Interviewer: The target is the epsilon subunit of DNA-directed RNA polymerase from Bacillus subtilis.

Target sequence: MIYKVFYQEKADEVPVREKTDSLYIEGVSERDVRTKLKEKKFNIEFITPVDGAFLEYEQQSENFKVLEL

Starting minibinder: SLKGLSKGERRRVLRARNRRIAREFLPEVKAKAKAAIKEITSLINSFASKLKSGKISKKEEKRDFFSIVKAIRALELLLITNFGFIYALLSQ

Structure prediction before any mutation:
Amino acid sequence: MIYKVFYQEKADEVPVREKTDSLYIEGVSERDVRTKLKEKKFNIEFITPVDGAFLEYEQQSENFKVLEL
Amino acid sequence: SLKGLSKGERRRVLRARNRRIAREFLPEVKAKAKAAIKEITSLINSFASKLKSGKISKKEEKRDFFSIVKAIRALELLLITNFGFIYALLSQ
Repeated sequence: MIYKVFYQEKADEVPVREKTDSLYIEGVSERDVRTKLKEKKFNIEFITPVDGAFLEYEQQSENFKVLEL
Repeated sequence: SLKGLSKGERRRVLRARNRRIAREFLPEVKAKAKAAIKEITSLINSFASKLKSGKISKKEEKRDFFSIVKAIRALELLLITNFGFIYALLSQ
């Protein structure tokens, strides 16, 4: 299942909203996604599965790319 | 089937489909938002109880406060993301 992950890089201790980025990754659960991203040391803000019409909408973006690890 | 439909007829059928999808999606968003609000409330109640008891270190106080802030941010992103999709459906 494809998950959309909202995160910030842990460059410093001050989180600011404009620094939030997103990525797409395949996983079997939210826990699986967190495990796969553990070595990136992201500050993960929100993870949601995306499927059906929602996934189709997200795929319309020119920037849509599933992260391969 | 959409064959033989004018451009205007096709647009009306697509709009009706998108509005149906939005209507069917809203209960899922509501359920997710309700669960997130319940978690935030639980964290606030726990934090308030610890503050009232006076049995909380400054380090634990800071950690527990930031847990609440993170839970609020997660709800914000949930709503923005899901309603962004709904808005896109309804704008067609």

All structures and binding effects here are predictions, not measurements, and may be mistaken.

What happens with Lys52 to Ala in the binder's first helix?

Designer: Predicted affinity stays about the same. Neither residue makes lasting contact with the target, although binder Ile21 loses touch with target Ala53. The starting design remains the parent.

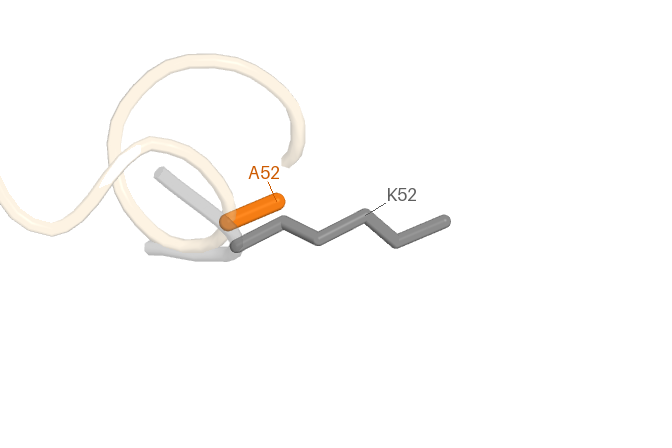
Lys52 to Ala, with the old side chain gray and the new one orange; target residues, otherwise blue, are too distant to appear. The close-ups each come from a single predicted structure, whose polar contacts are dashed; only those that persist from model to model count as bonds in the text.

Interviewer: And Ile80 to Glu, in the second helix?

Designer: This mutant is a better predicted binder and becomes the parent. Neither side chain steadily touches the target, so the effect is probably indirect. Binder Glu76, already in a salt bridge with target Arg17, now also rests against it, which may contribute.

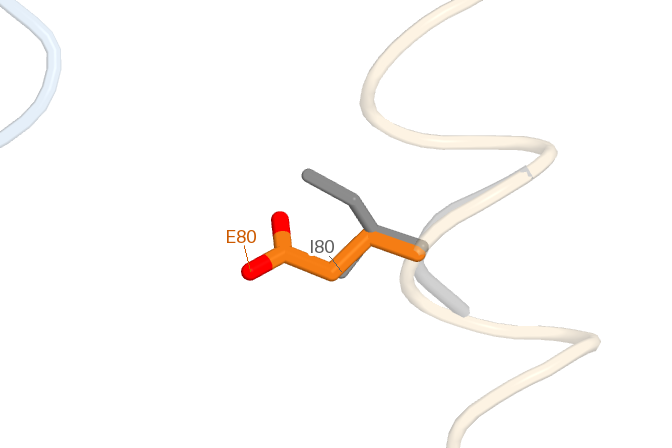
Ile80 to Glu, with no target residue near enough to draw.

Interviewer: What about Leu78 to Phe in that helix?

Designer: It comes out behind in the prediction, so leucine stays. Both side chains lie against target Phe46. The ring finds no new partner and may be too bulky for the space.

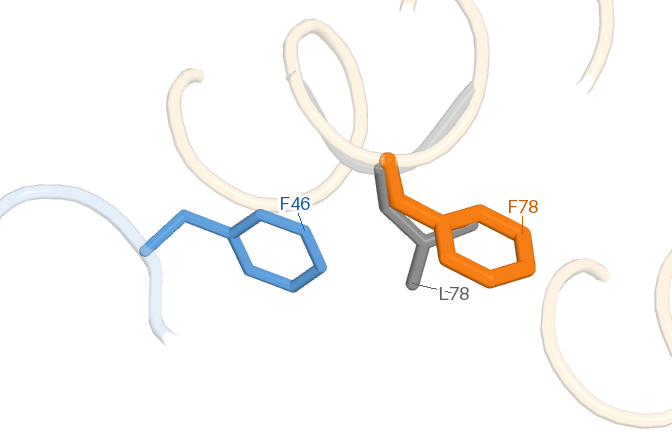
Leu78 to Phe beside target Phe46.

Interviewer: One turn along, how does Thr81 to Ile fare?

Designer: Predicted affinity decreases. Isoleucine keeps threonine's contacts with target Phe6 and Phe54 and adds target Lys4, but binder Arg73 and Glu76 no longer fit snugly against target Arg17. The larger side chain may gain locally while disturbing the fit elsewhere.

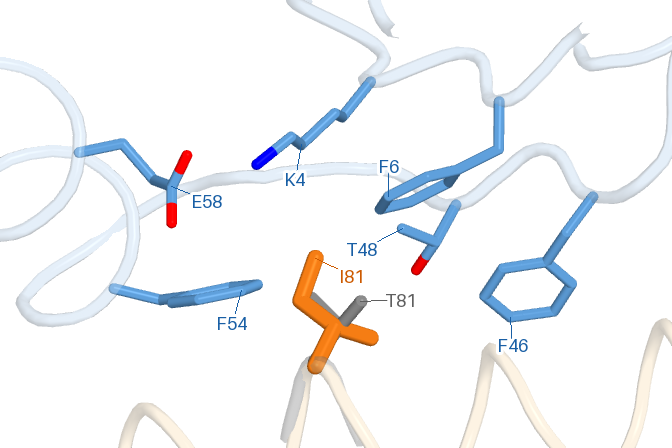
Thr81 to Ile among target Lys4, Phe6, Phe46 and Phe54.

Interviewer: What does Leu78 to Met do?

Designer: It gives a slightly poorer predicted binder. Methionine still meets target Phe46, while binder Arg73 and Glu76 lose their packing against target Arg17. Taken with the phenylalanine result, this suggests that leucine's shape matters as well as its hydrophobicity.

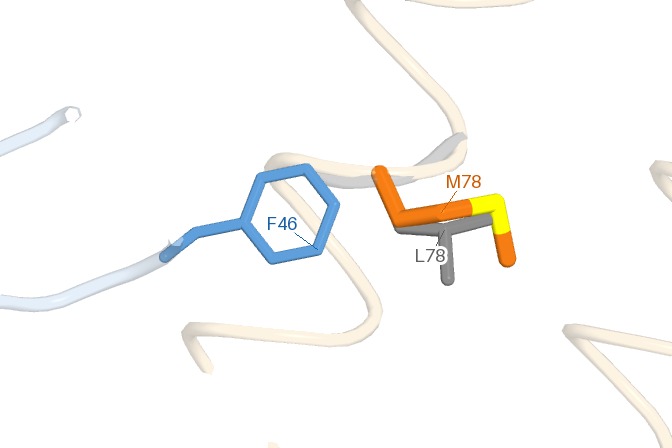
Leu78 to Met next to target Phe46.

Interviewer: And next door, Leu77 to Ile?

Designer: The mutant falls behind the parent in the prediction. Both isomers touch target Phe6, Glu45 and Phe46, all in strands, but binder Glu76 stops resting against target Arg17. Isoleucine branches closer to the backbone, which may suit this helix and its fit against the strands less well.

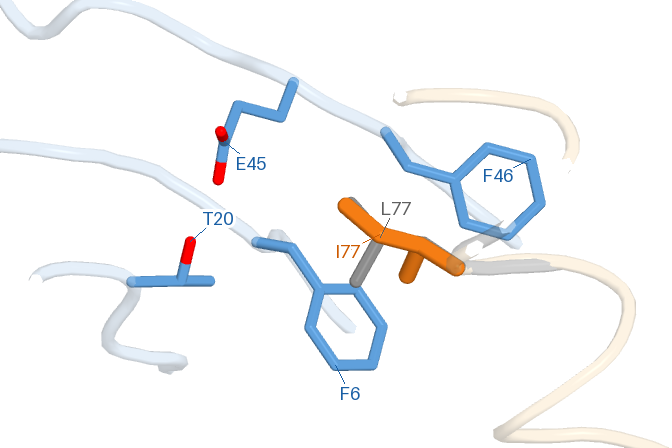
Leu77 to Ile with target Phe6, Thr20, Glu45 and Phe46.

Interviewer: In the first helix, what comes of Phe25 to Arg?

Designer: Predicted affinity increases, and Arg25 joins Glu80 in the parent. Like the phenylalanine, arginine leans on target Phe54. Its long chain can cover a ring while its charged tip stays in water, which might help, though the unchanged contact does not explain the gain.

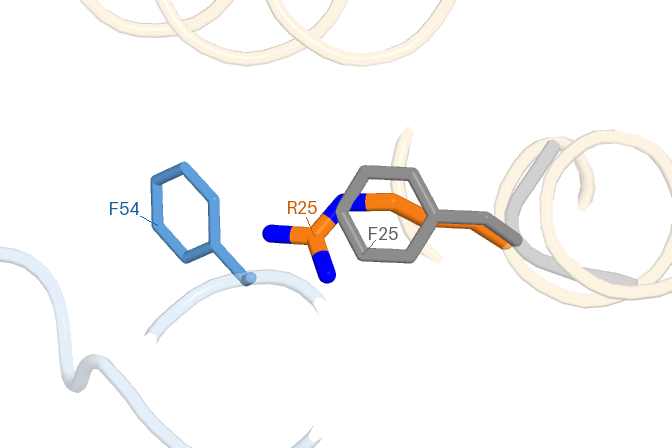
Phe25 to Arg beside target Phe54.

Interviewer: Further along that helix, Ala31 to Val?

Designer: The prediction is essentially level, so alanine stays. Neither residue has a steady partner on the target.

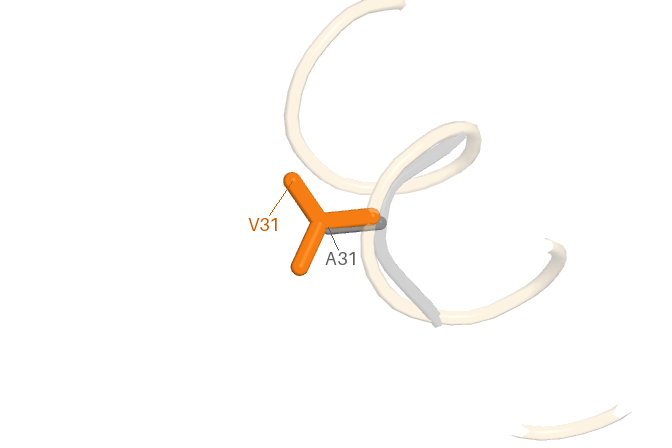
Ala31 to Val, with no target residue in drawing range.

Interviewer: How about Lys70 to Glu in the second helix?

Designer: That is a poorer predicted binder. Lysine hydrogen-bonds to target Asn43, whereas glutamate only grazes it, and binder Thr81 loses contact with target Phe54. The lost bond or the reversed charge could be responsible; this mutant cannot separate them.

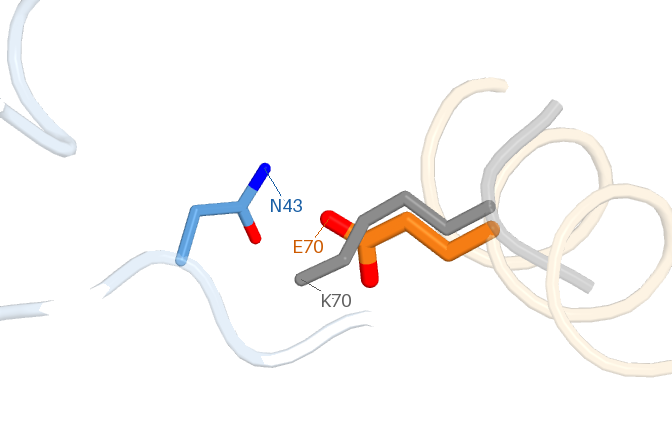
Lys70 to Glu near target Asn43.

Interviewer: What about Arg20 to Lys in the binder's first helix?

Designer: Predicted affinity hardly moves, and the parent is kept. Neither side chain consistently reaches the target. The contact between binder Ile21 and target Ala53 disappears, again at no evident cost.

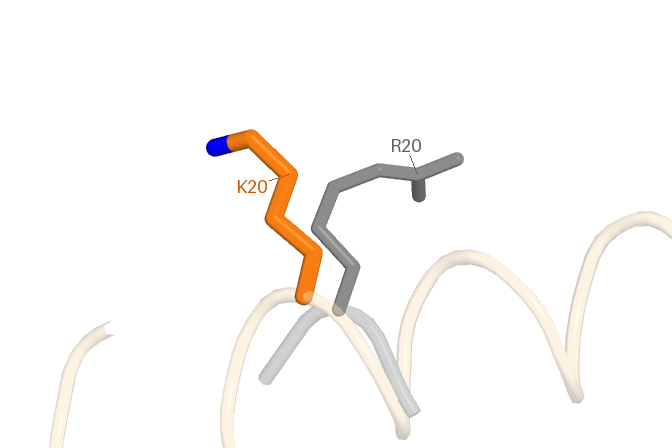
Arg20 to Lys, with no target residue close enough to show.

Interviewer: And Lys62 to Arg in the second helix?

Designer: It ties with the parent in the prediction and is not kept. Lysine forms a salt bridge with target Glu13, while arginine holds no stable contact, so that bridge probably contributes little.

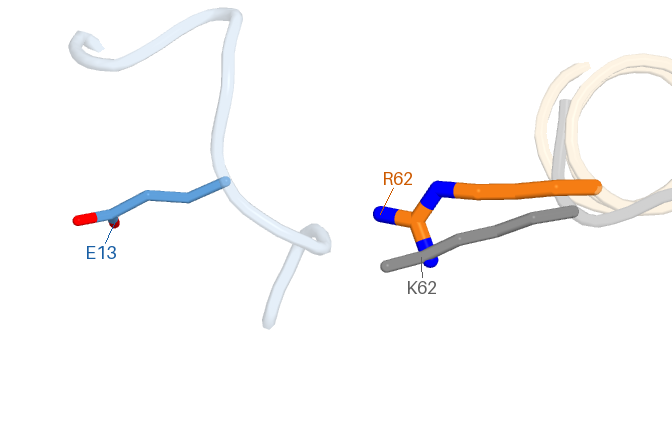
Lys62 to Arg with target Glu13.

Interviewer: What does Lys52 to Ala do in the present parent?

Designer: This time predicted affinity decreases, so lysine stays. Neither residue engages the target, and the contacts offer no explanation. A replacement that is neutral in the starting design need not be neutral alongside Glu80 and Arg25.

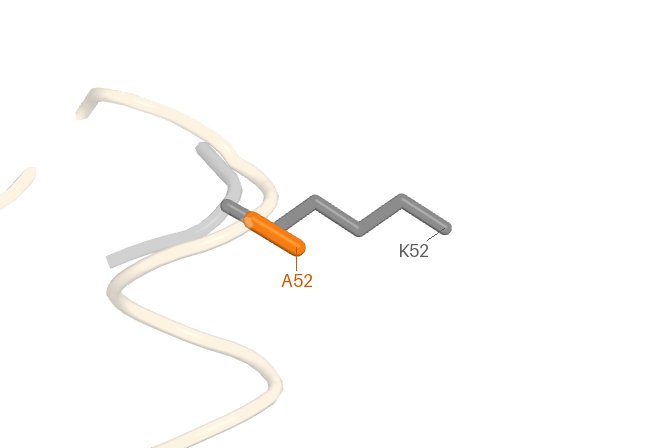
Lys52 to Ala, with the target too far away to draw.

Interviewer: How does Gly84 to Met, in the second helix, turn out?

Designer: It is about as good a predicted binder as the parent, which stays. Methionine settles against target Tyr57, which glycine only brushes, and the binder shifts position. The binder's own Arg17 now meets target Tyr57, and binder Arg20 touches target Ala53 and forms a salt bridge with target Glu56. However, binder Thr81, Phe85 and Ala88 lose target Phe54, Ala53 and Tyr57, respectively. The gains and losses appear to cancel.

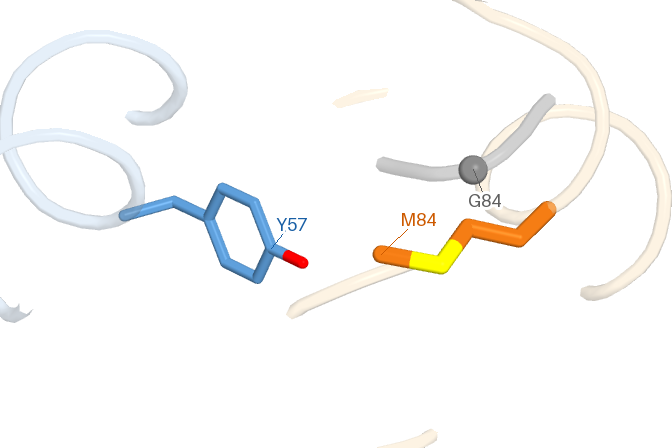
Gly84 to Met beside target Tyr57.

Interviewer: And Gly84 to Asn?

Designer: It comes out slightly ahead in the prediction and is carried forward. Asparagine, like glycine, only skims target Tyr57, and binder Arg73 loses its packing against target Arg17. These contacts give no clear reason for the small gain.

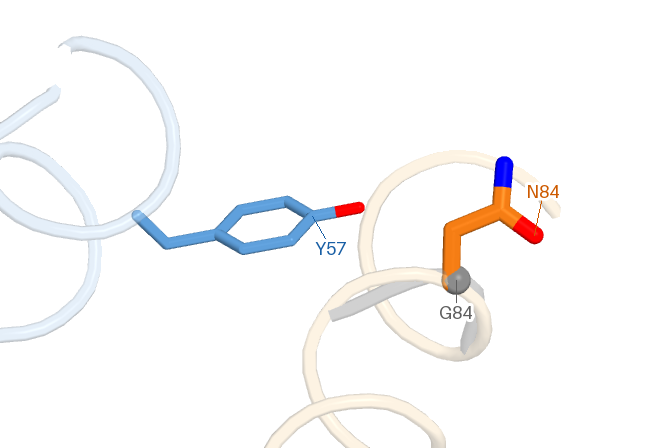
Gly84 to Asn next to target Tyr57.

Interviewer: What happens at the next position with Phe85 to Ile?

Designer: Predicted affinity decreases sharply. Phenylalanine spans Ala53, Phe54 and Tyr57 on a target helix, while isoleucine reaches only the latter two. Binder Ile21, Arg25 and Thr81 also lose target Ala53, Phe54 and Phe6, respectively. Binder Arg73 and Glu76 gain packing against target Arg17, apparently too little to compensate.

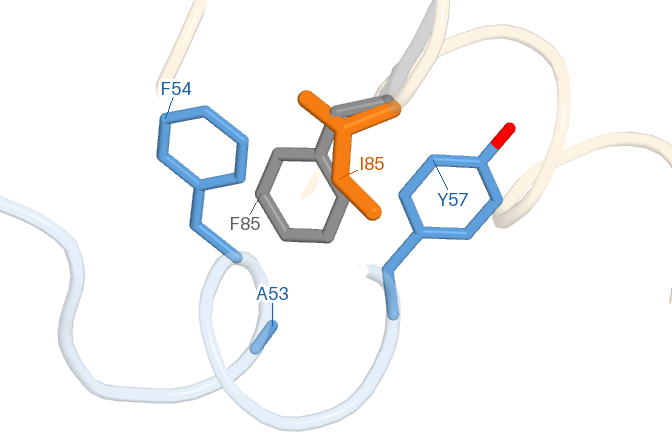
Phe85 to Ile with target Ala53, Phe54 and Tyr57.

Interviewer: What about Lys70 to Leu?

Designer: Predicted affinity is about unchanged, so lysine remains. In this parent it scarcely reaches target Asn43. Leucine instead meets target Pro15, binder Phe66 gains target Glu13 and Pro15, and binder Val69 gains target Val14. Meanwhile binder Ile21 and Thr81 lose target Ala53 and Phe6, respectively. Since lysine can go without a net cost, the glutamate result may reflect its negative charge more than the missing hydrogen bond.

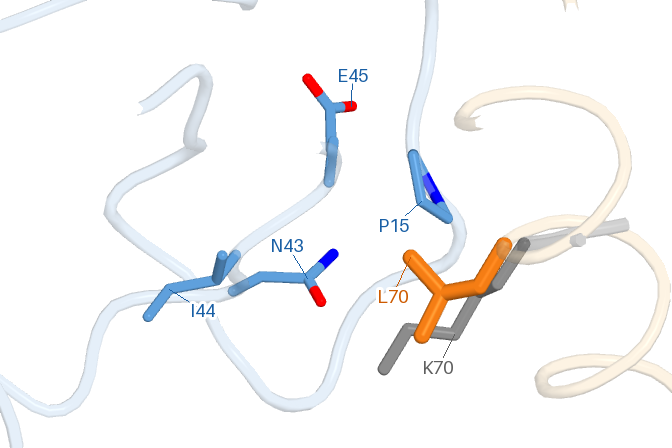
Lys70 to Leu among target Pro15, Asn43, Ile44 and Glu45.

Interviewer: And Phe85 to Leu?

Designer: This mutant is a far poorer predicted binder. It cannot be placed reliably on the target, so leucine's contacts are unknown. With both aliphatic replacements faring badly, the broad aromatic ring seems important for covering target Ala53, Phe54 and Tyr57 together.

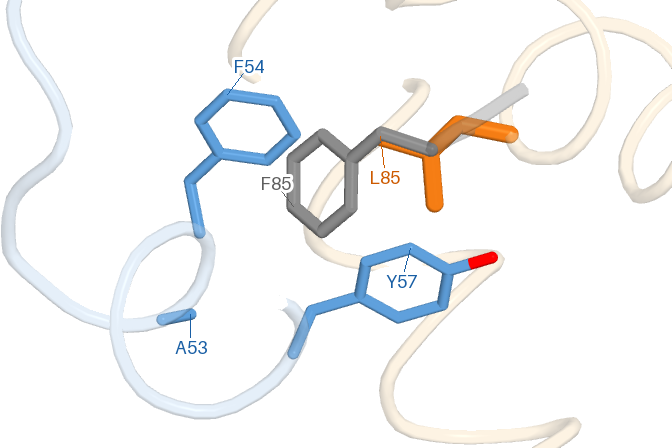
Phe85 to Leu with target Ala53, Phe54 and Tyr57.

Interviewer: Which design is best overall?

Designer: The one carrying Phe25 to Arg, Ile80 to Glu and Gly84 to Asn. It comes out far ahead of the start in the prediction, with a confidently modelled interface.

Final sequence: SLKGLSKGERRRVLRARNRRIARERLPEVKAKAKAAIKEITSLINSFASKLKSGKISKKEEKRDFFSIVKAIRALELLLETNFNFIYALLSQ

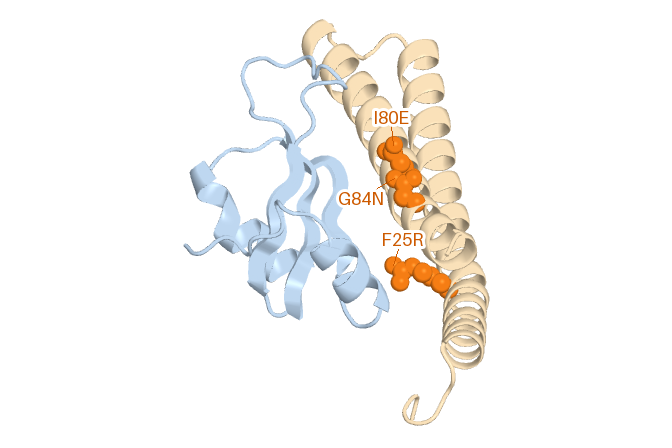
The whole final complex, with the target pale blue, the binder pale orange and the side chains that differ from the start as orange spheres.

Interviewer: So what does this target want from a binder?

Designer: The predictions favor a helix that closely fits the target's aromatic surface. Binder Phe85 covers target Ala53, Phe54 and Tyr57, with binder Ala88 also against that tyrosine. Leucine is preferred at binder positions 77 and 78, which share target Phe46, and the compact threonine at 81, against target Phe6 and Phe54. From the other helix, binder Ile21 meets target Ala53, and arginine is favored over phenylalanine at 25, beside target Phe54.

Charged residues complete the modelled interface, although no mutant tests these two directly: binder Arg73 pairs with target Glu45 and hydrogen-bonds to target Thr20, and binder Glu76 pairs with target Arg17. Glutamate at binder position 80 and, slightly, asparagine at 84 are favored despite little direct contact.

In the binder, the predictions argue against trading the ring at 85 for a branched aliphatic chain, isoleucine at 77 or 81, phenylalanine or, more mildly, methionine at 78, glutamate at 70, and alanine at 52 once Glu80 and Arg25 are present. They also favor judging each replacement across the whole interface, because a new contact in one place often comes with a loss in another.